The target was a bacterial DUF4926 domain-containing protein: MIAELDRVIITTDISEYGLEQGDIGTVVLVHQGGKGYEVEFLTLNGETVAIVSLLAAQVRSIGNREIAHARVIN

The starting binder was an antibody Fv: VH: EVQLVQSGAEVKKPGESLKISCKGSGYDFTKYYIGWVRQMPGKGLEWMGIINPELGSTRYSPSFQGQVTISADKSITTAYLQWSSLKASDTAMYYCARFDFGRSYDYWGQGTLVTVSS VL: DIVMTQTPLSSPVTLGQPASISCRSSQSLENVFGYIGLSWLQQRPGQPPRLLIYDASTRFSGVPDRFSGSGAGTDFTLKISRVEAEDVGVYYCMQSFLFPFTFGGGTKVEIK

This is the structural model for those sequences.
């Protein structure tokens, strides 16, 4: 269901990268038929914060009526 | 038959600009990151940064942030490394390499020697 | 930043004898899938680096089986079972687990 270039939202904090639940990333690789993903997290200016290997349970699809809020990454 | 072919050696003076290139062939250019690595004469390897050619997103090593620009033009399968004002300390060999999450930097360009002298 | 400490700095070896190169990372390099973001590169004199080993122990395509990688956690080893003349060069470990990616300081393998 989740495919390459889909936007996803992390469902938990990923503290070694300074990422928090609700942060939005882009899938750059689908692992093992959807068991996990490589996800790229960007600042709004287009700088890569992290590229993180995540289990399927650590991400969800964006909702149709969700809007983004800006969070300053530490 | 994956290949990364870099532009030729450059001899420059301090303060001049420079843009060197890395052309990928034999694979889907947008499916892999391109990284840049510096090797100063007689020294080891230093990671400079990486670009996702599909998204245009970049990440720089803190040592190179603000010192160089990494870019890509996916229509001609080429990545670039660029200086707005070269310093003598930029004299080095510069490599591009293709990054794959499952296989690391699996293919490397031949290198571009940049010589900056006053 | 993840620090990669590589030993020895130089490894003079008699042809046909084994060589062993150590790399230690300042933290674990293992991701949630069990992939280890540790690779070994070879740089022959006058040549670009080339990939030998990724995922700590998996040989890249076309790499001779005299090269083997091992290790887990923070301690990793590259072994060359029988050094050949073409193996002369500098060997680097590299981590690709966290930005910025970092290299070990290199180990020069040379024939004595």
């Amino acid at each position: 269901m989740i495919a390459e270039l889909d936007r996803v939202i992390i469902t938990t904090d990923i503290s070694e990268y300074g990422l928090e639940q609700g942060d939005i990333g882009t899938v750059v690789l689908v692992h093992q038929g959807g068991k996990g993903y490589e996800v790229e997290f960007l600042t709004l200016n287009g700088e890569t914060v992290a590229i993180v290997s995540l289990l399927a349970a650590q991400v969800r699809s964006i909702g149709n009526r969700e809007i983004a809020h800006a969070r300053v990454i530490n | 038959e994956v290949q990364l072919v870099q532009s030729g050696a450059e001899v420059k003076k301090p303060g001049e600009s420079l843009k060197i290139s890395c052309k990928g062939s034999g694979y889907d250019f947008t499916k892999y990151y391109i990284g840049w690595v510096r090797q100063m004469p007689g020294k080891g390897l230093e990671w400079m940064g990486i670009i996702n050619p599909e998204l245009g997103s970049t990440r720089y090593s803190p040592s190179f942030q603000g010192q160089v620009t990494i870019s890509a033009d996916k229509s001609i399968t080429t990545a670039y490394l660029q200086w707005s004002s070269l310093k003598a300390s930029d004299t080095a060999m510069y490599y591009c390499a293709r990054f794959d999450f499952g296989r690391s930097y699996d293919y490397w360009g031949q290198g571009t020697l940049v010589t900056v002298s006053s | 930043d993840i620090v990669m400490t590589q030993t020895p700095l130089s490894s003079p070896v008699t042809l046909g004898q084994p060589a062993s190169i150590s790399c230690r990372s300042s933290q674990s390099l293992e991701n949630v899938f069990g992939y280890i973001g540790l690779s070994w590169l070879q740089q022959r004199p006058g040549q670009p680096p080339r990939l030998l080993i990724y995922d700590a122990s998996t040989r890249f395509s076309g790499v001779p089986d005299r090269f083997s990688g091992s290790g887990a956690g923070t301690d990793f080893t590259l072994k060359i079972s029988r050094v050949e003349a073409e193996d002369v060069g500098v060997y680097y470990c590299m981590q690709s687990f966290l930005f910025p990616f970092t290299f070990g300081g290199g180990t020069k393998v040379e024939i004595k």

The site lay mostly on the target's strands. The heavy chain met the region around V28, E40 and T48, while the light chain covered H31, G36, S53 to L55 and the helical residue Y17. Antibody residues are marked heavy or light and numbered sequentially along each chain; unmarked residues are the target's. All structures and binding effects here were computed, and would need confirming by experiment.

## Candidate 1: heavy K31H/R59M

In the starting design, the first reference, heavy K31 formed a salt bridge with E4, and heavy R59 hydrogen-bonded to the backbone of T48 and V49. Introducing both mutations kept the predicted affinity about level, so the reference stood. The histidine only grazed E4, while the methionine retained packing against T48. The lost polar contacts apparently contributed little net binding.

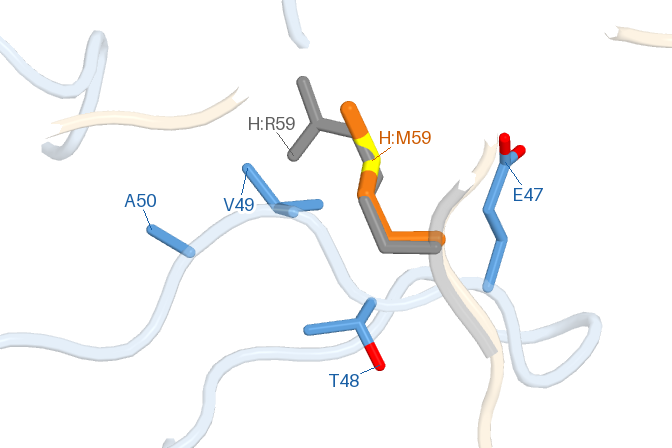
Heavy R59M, with the old side chain gray, the new one orange and target E47 to A50 blue. Here and below, any dashes link polar atoms that lie close in one sampled model; the text goes by what most predictions agree on, which may be fewer bonds.

## Candidate 2: heavy R59T/light F33Y

Heavy R59 lay against T48, and light F33 against H31, G36 and S53 to L55. Incorporating threonine and tyrosine was predicted to reduce affinity. No reliable pose emerged, so contacts could not explain the loss.

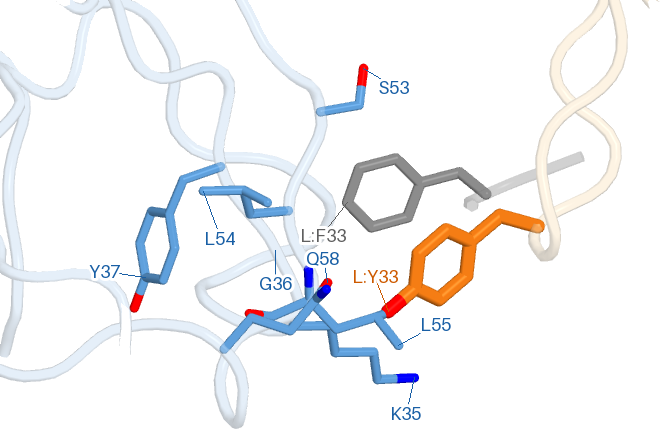
Light F33Y laid onto the earlier pose, near target G36 and S53 to L55.

## Candidate 3: heavy G102I

Heavy G102, in CDR-H3, had no stable target contact. Where isoleucine replaced it, computed affinity climbed, and this became the reference. The new side chain only brushed H31, so the benefit may have come partly from restricting a flexible loop.

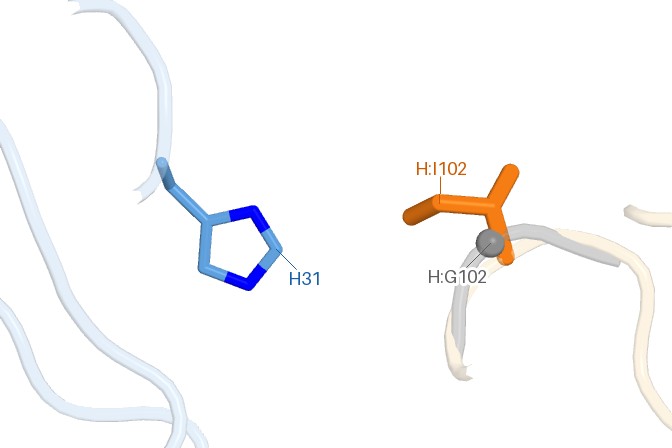
Heavy G102I beside target H31.

## Candidate 4: heavy F101L/light F33L

Heavy F101 rested on V28, L29, E38 and I51, and light F33 spanned the patch from H31 to L55. The double-leucine variant performed worse than the reference in prediction. It adopted a different pose, with heavy L101 against H31, Q32, K35 and G36, and light L33 scarcely engaged. Removing both rings may have loosened the original fit in this background.

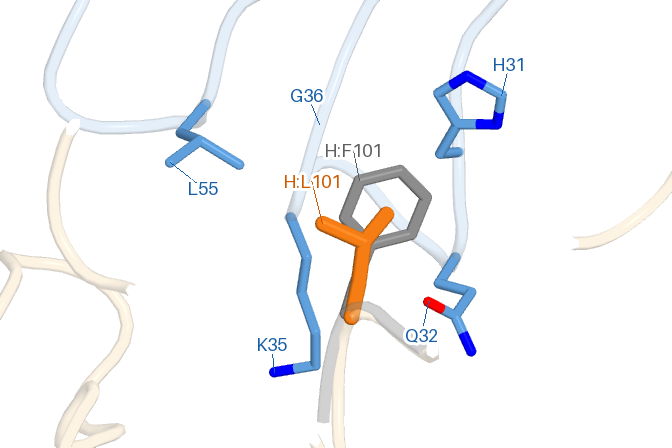
Heavy F101L near target H31, Q32, K35 and G36, with the old binder laid onto the new pose.

## Candidate 5: heavy N52Y/R59L

Heavy N52 hydrogen-bonded to E40, and heavy R59 to the backbone of T48 and V49. With both replaced, modelled binding strength was essentially undisturbed, and the reference stayed. The tyrosine met V28 and the leucine T48. Several hydrogen bonds disappeared, perhaps offset by this packing and a new bond from the heavy T58 backbone to T48.

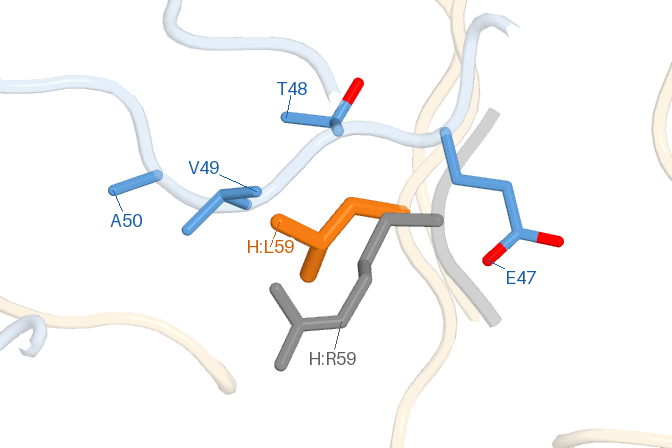
Heavy R59L beside target E47 to A50.

## Candidate 6: heavy S57K/light F99Y

Heavy S57 hydrogen-bonded to E40 and T48 and touched L42, while light F99 contacted I51. The predicted result of mutating both was a large loss of binding. No dependable pose was found. Lysine may have crowded the serine's site, or the tyrosine hydroxyl may have suited its nonpolar surroundings poorly.

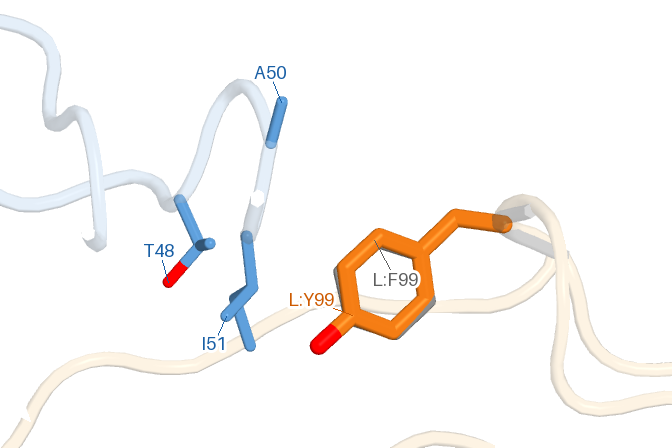
Light F99Y laid onto the earlier pose, near target T48, A50 and I51.

## Candidate 7: heavy F101L/light L98M

Heavy F101 covered V28, L29, E38 and I51, and light L98 leaned on Y17. Introducing this pair greatly raised predicted affinity, making it the reference. Both new residues kept those partners, while heavy I102 gained packing against L29 and light Y35 against H31. The smaller leucine may have let neighbouring residues settle closer, although its effect was not separated from the methionine's.

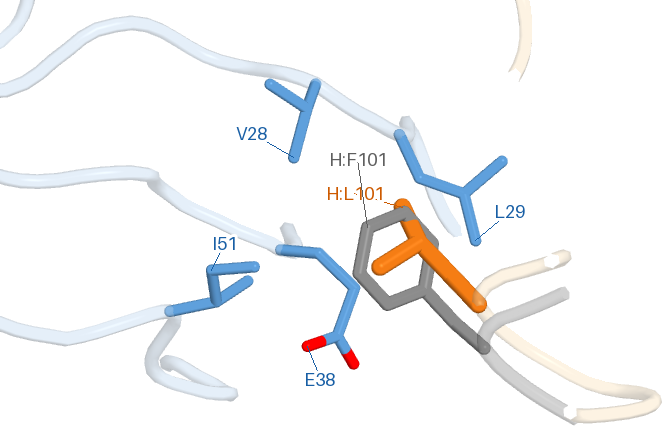
Heavy F101L among target V28, L29, E38 and I51.

## Candidate 8: light F33T/F97L

Light F33 contacted H31, G36 and S53 to L55, whereas light F97 only skimmed E16 and Y17. Incorporating these mutations was expected to reduce affinity sharply. The pose shifted, neither new residue packed firmly, and light V32 and light Y35 lost their hold on L55 and H31, respectively. Threonine was probably too small and polar for its patch.

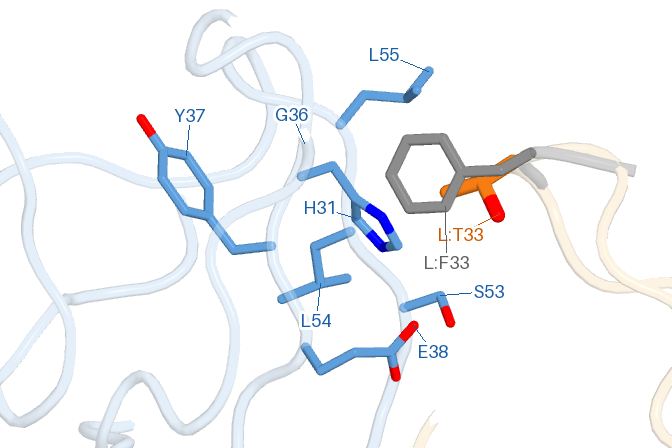
Light F33T near target H31, G36 and S53 to L55.

## Candidate 9: light F33L

Light F33, on that same patch, was next mutated alone. Where leucine replaced it, computed affinity was preserved, and the reference was unchanged. Leucine held H31 and G36 but gave up S53 to L55, and heavy L101 lost contact with I51. The aromatic ring therefore seemed dispensable here.

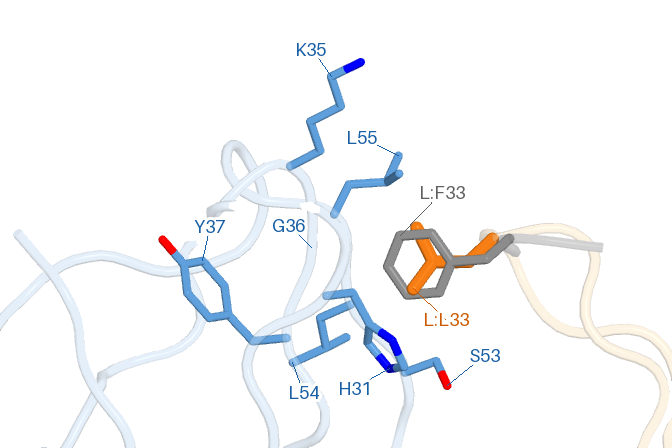
Light F33L near target H31, K35, G36 and S53.

## Candidate 10: light F33L/F97R

The same leucine mutation was paired with arginine in place of light F97, which lay loosely by E16 and Y17. This variant performed better than the reference in prediction and replaced it. Light L33 touched H31, G36 and S53, while light R97 formed a salt bridge with E16 and hydrogen bonds to Y17. Since leucine alone had been neutral, the gain probably came from matching arginine to the acidic, polar helix surface.

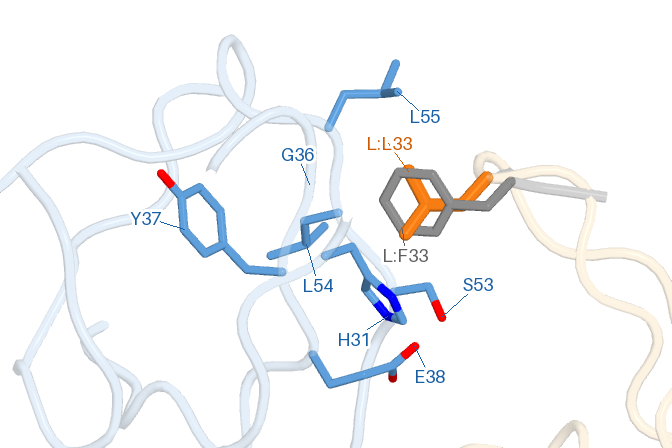
Light F33L near target H31, G36, E38 and S53.

## Candidate 11: light Y35L

Light Y35 rested against H31. With leucine there, the modelled interaction was about as strong, and the mutation was not retained. Leucine made only glancing contact with H31 and E38, suggesting that the tyrosine's packing mattered little.

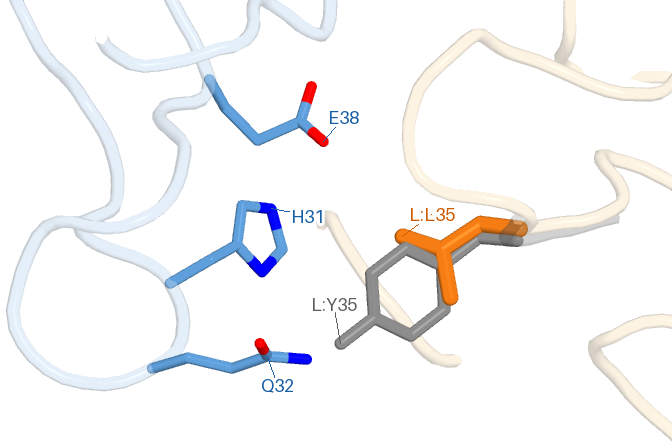
Light Y35L beside target H31, Q32 and E38.

## Candidate 12: heavy E54K/L101F

Heavy E54 touched L5, and heavy L101 sat on V28, L29 and E38. Predicted binding for this variant showed a large loss relative to the reference. Lysine still met L5 and phenylalanine added I51, but heavy L55 lost T26 and E40, and heavy T58 lost its backbone bond to G46. The charge reversal, the larger ring or both may have unsettled CDR-H2.

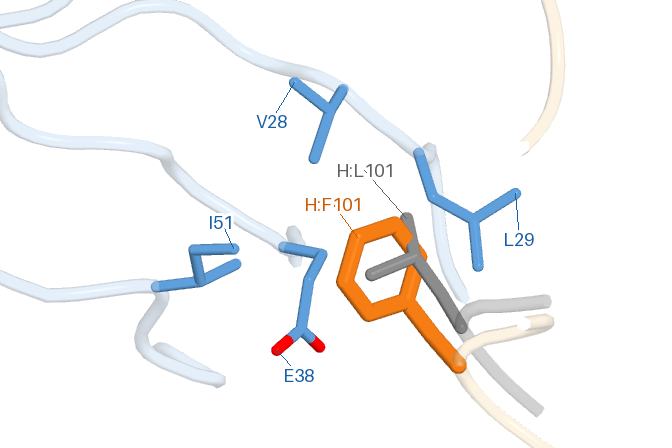
Heavy L101F among target V28, L29, E38 and I51.

## Candidate 13: heavy L101Q/light L33I

Heavy L101 contacted V28, L29 and E38, and light L33 contacted H31, G36 and S53. Introducing glutamine and isoleucine greatly lowered predicted affinity. Glutamine hydrogen-bonded to E38 and the I51 backbone but left V28 and L29, while isoleucine exchanged G36 for L55. The new bonds may not have repaid the lost hydrophobic packing, though isoleucine's different branching could also have contributed.

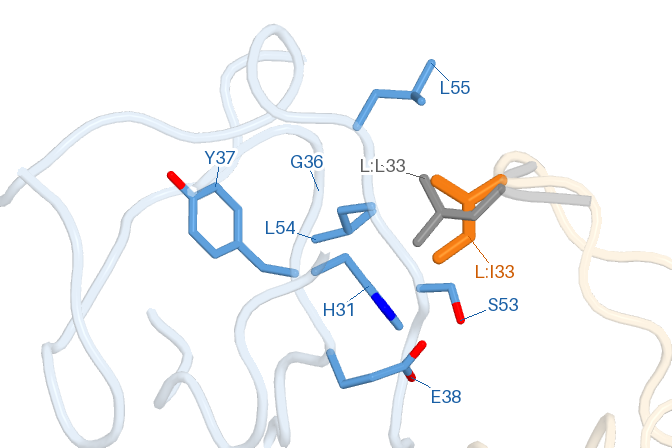
Light L33I near target H31, G36, S53 and L55.

## Candidate 14: heavy Y32H/light F99L

Heavy Y32 had no persistent target contact, while light F99 lay across T48, A50 and I51. Incorporating both mutations boosted computed affinity, and they were carried forward. Histidine likewise stayed unengaged, leucine kept only I51, and light Y35 gained a hydrogen bond to Q32. A subtle repositioning was possible, but the contacts did not clearly explain the gain.

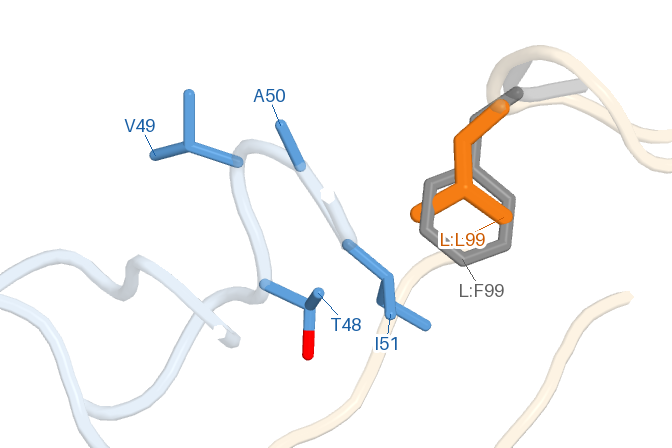
Light F99L beside target T48 to I51.

## Candidate 15: heavy Y33R/light R97K

Heavy Y33 hydrogen-bonded to E40 and packed against E40 and I51, while light R97 engaged E16 and Y17. Where both were mutated, predicted affinity fell. The new arginine and lysine formed salt bridges with E40 and E16, respectively, and heavy R59 gained one with E47. These apparently failed to compensate for the lost ring packing on E40 and side-chain hydrogen bond to Y17.

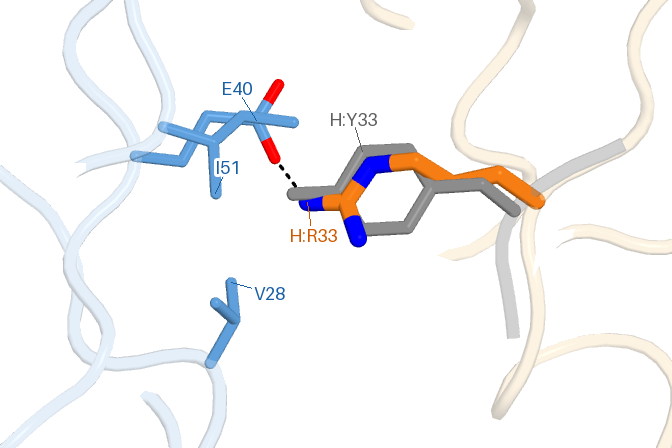
Heavy Y33R near target V28, E40 and I51.

## The resulting design

Candidate 14 was the best overall, with predicted binding far better than at the start. It carried heavy Y32H/F101L/G102I and light F33L/F97R/L98M/F99L.

Its sequence was: VH: EVQLVQSGAEVKKPGESLKISCKGSGYDFTKHYIGWVRQMPGKGLEWMGIINPELGSTRYSPSFQGQVTISADKSITTAYLQWSSLKASDTAMYYCARFDLIRSYDYWGQGTLVTVSS VL: DIVMTQTPLSSPVTLGQPASISCRSSQSLENVLGYIGLSWLQQRPGQPPRLLIYDASTRFSGVPDRFSGSGAGTDFTLKISRVEAEDVGVYYCMQSRMLPFTFGGGTKVEIK

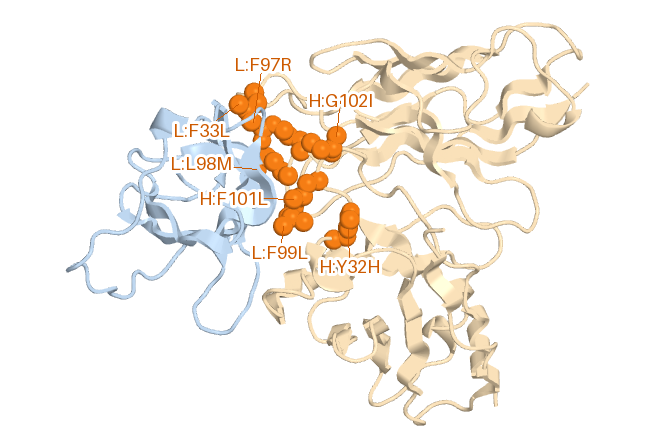
The final complex, with the target pale blue, the binder pale orange and side chains differing from the start as orange spheres.

The predictions favored aliphatic packing on the target's strands: leucine at heavy 101 over V28 and L29, with isoleucine beside it at heavy 102. Light 33 accepted leucine or phenylalanine against H31 and G36. At the helix, they favored arginine at light 97, reaching both E16 and Y17. Methionine at light 98 on Y17 and leucine at light 99 on I51 also belonged to improved designs, although, like heavy L101, they were tested only in pairs.

Around E40, the predictions supported keeping tyrosine at heavy 33 and the small, polar serine at heavy 57. Changes to avoid, all inferred from paired mutations, included positive residues at heavy 33, 54 or 57, glutamine at heavy 101, and threonine, isoleucine or tyrosine at light 33. Extra hydrogen bonds or salt bridges were not enough to improve predicted binding when established packing was lost.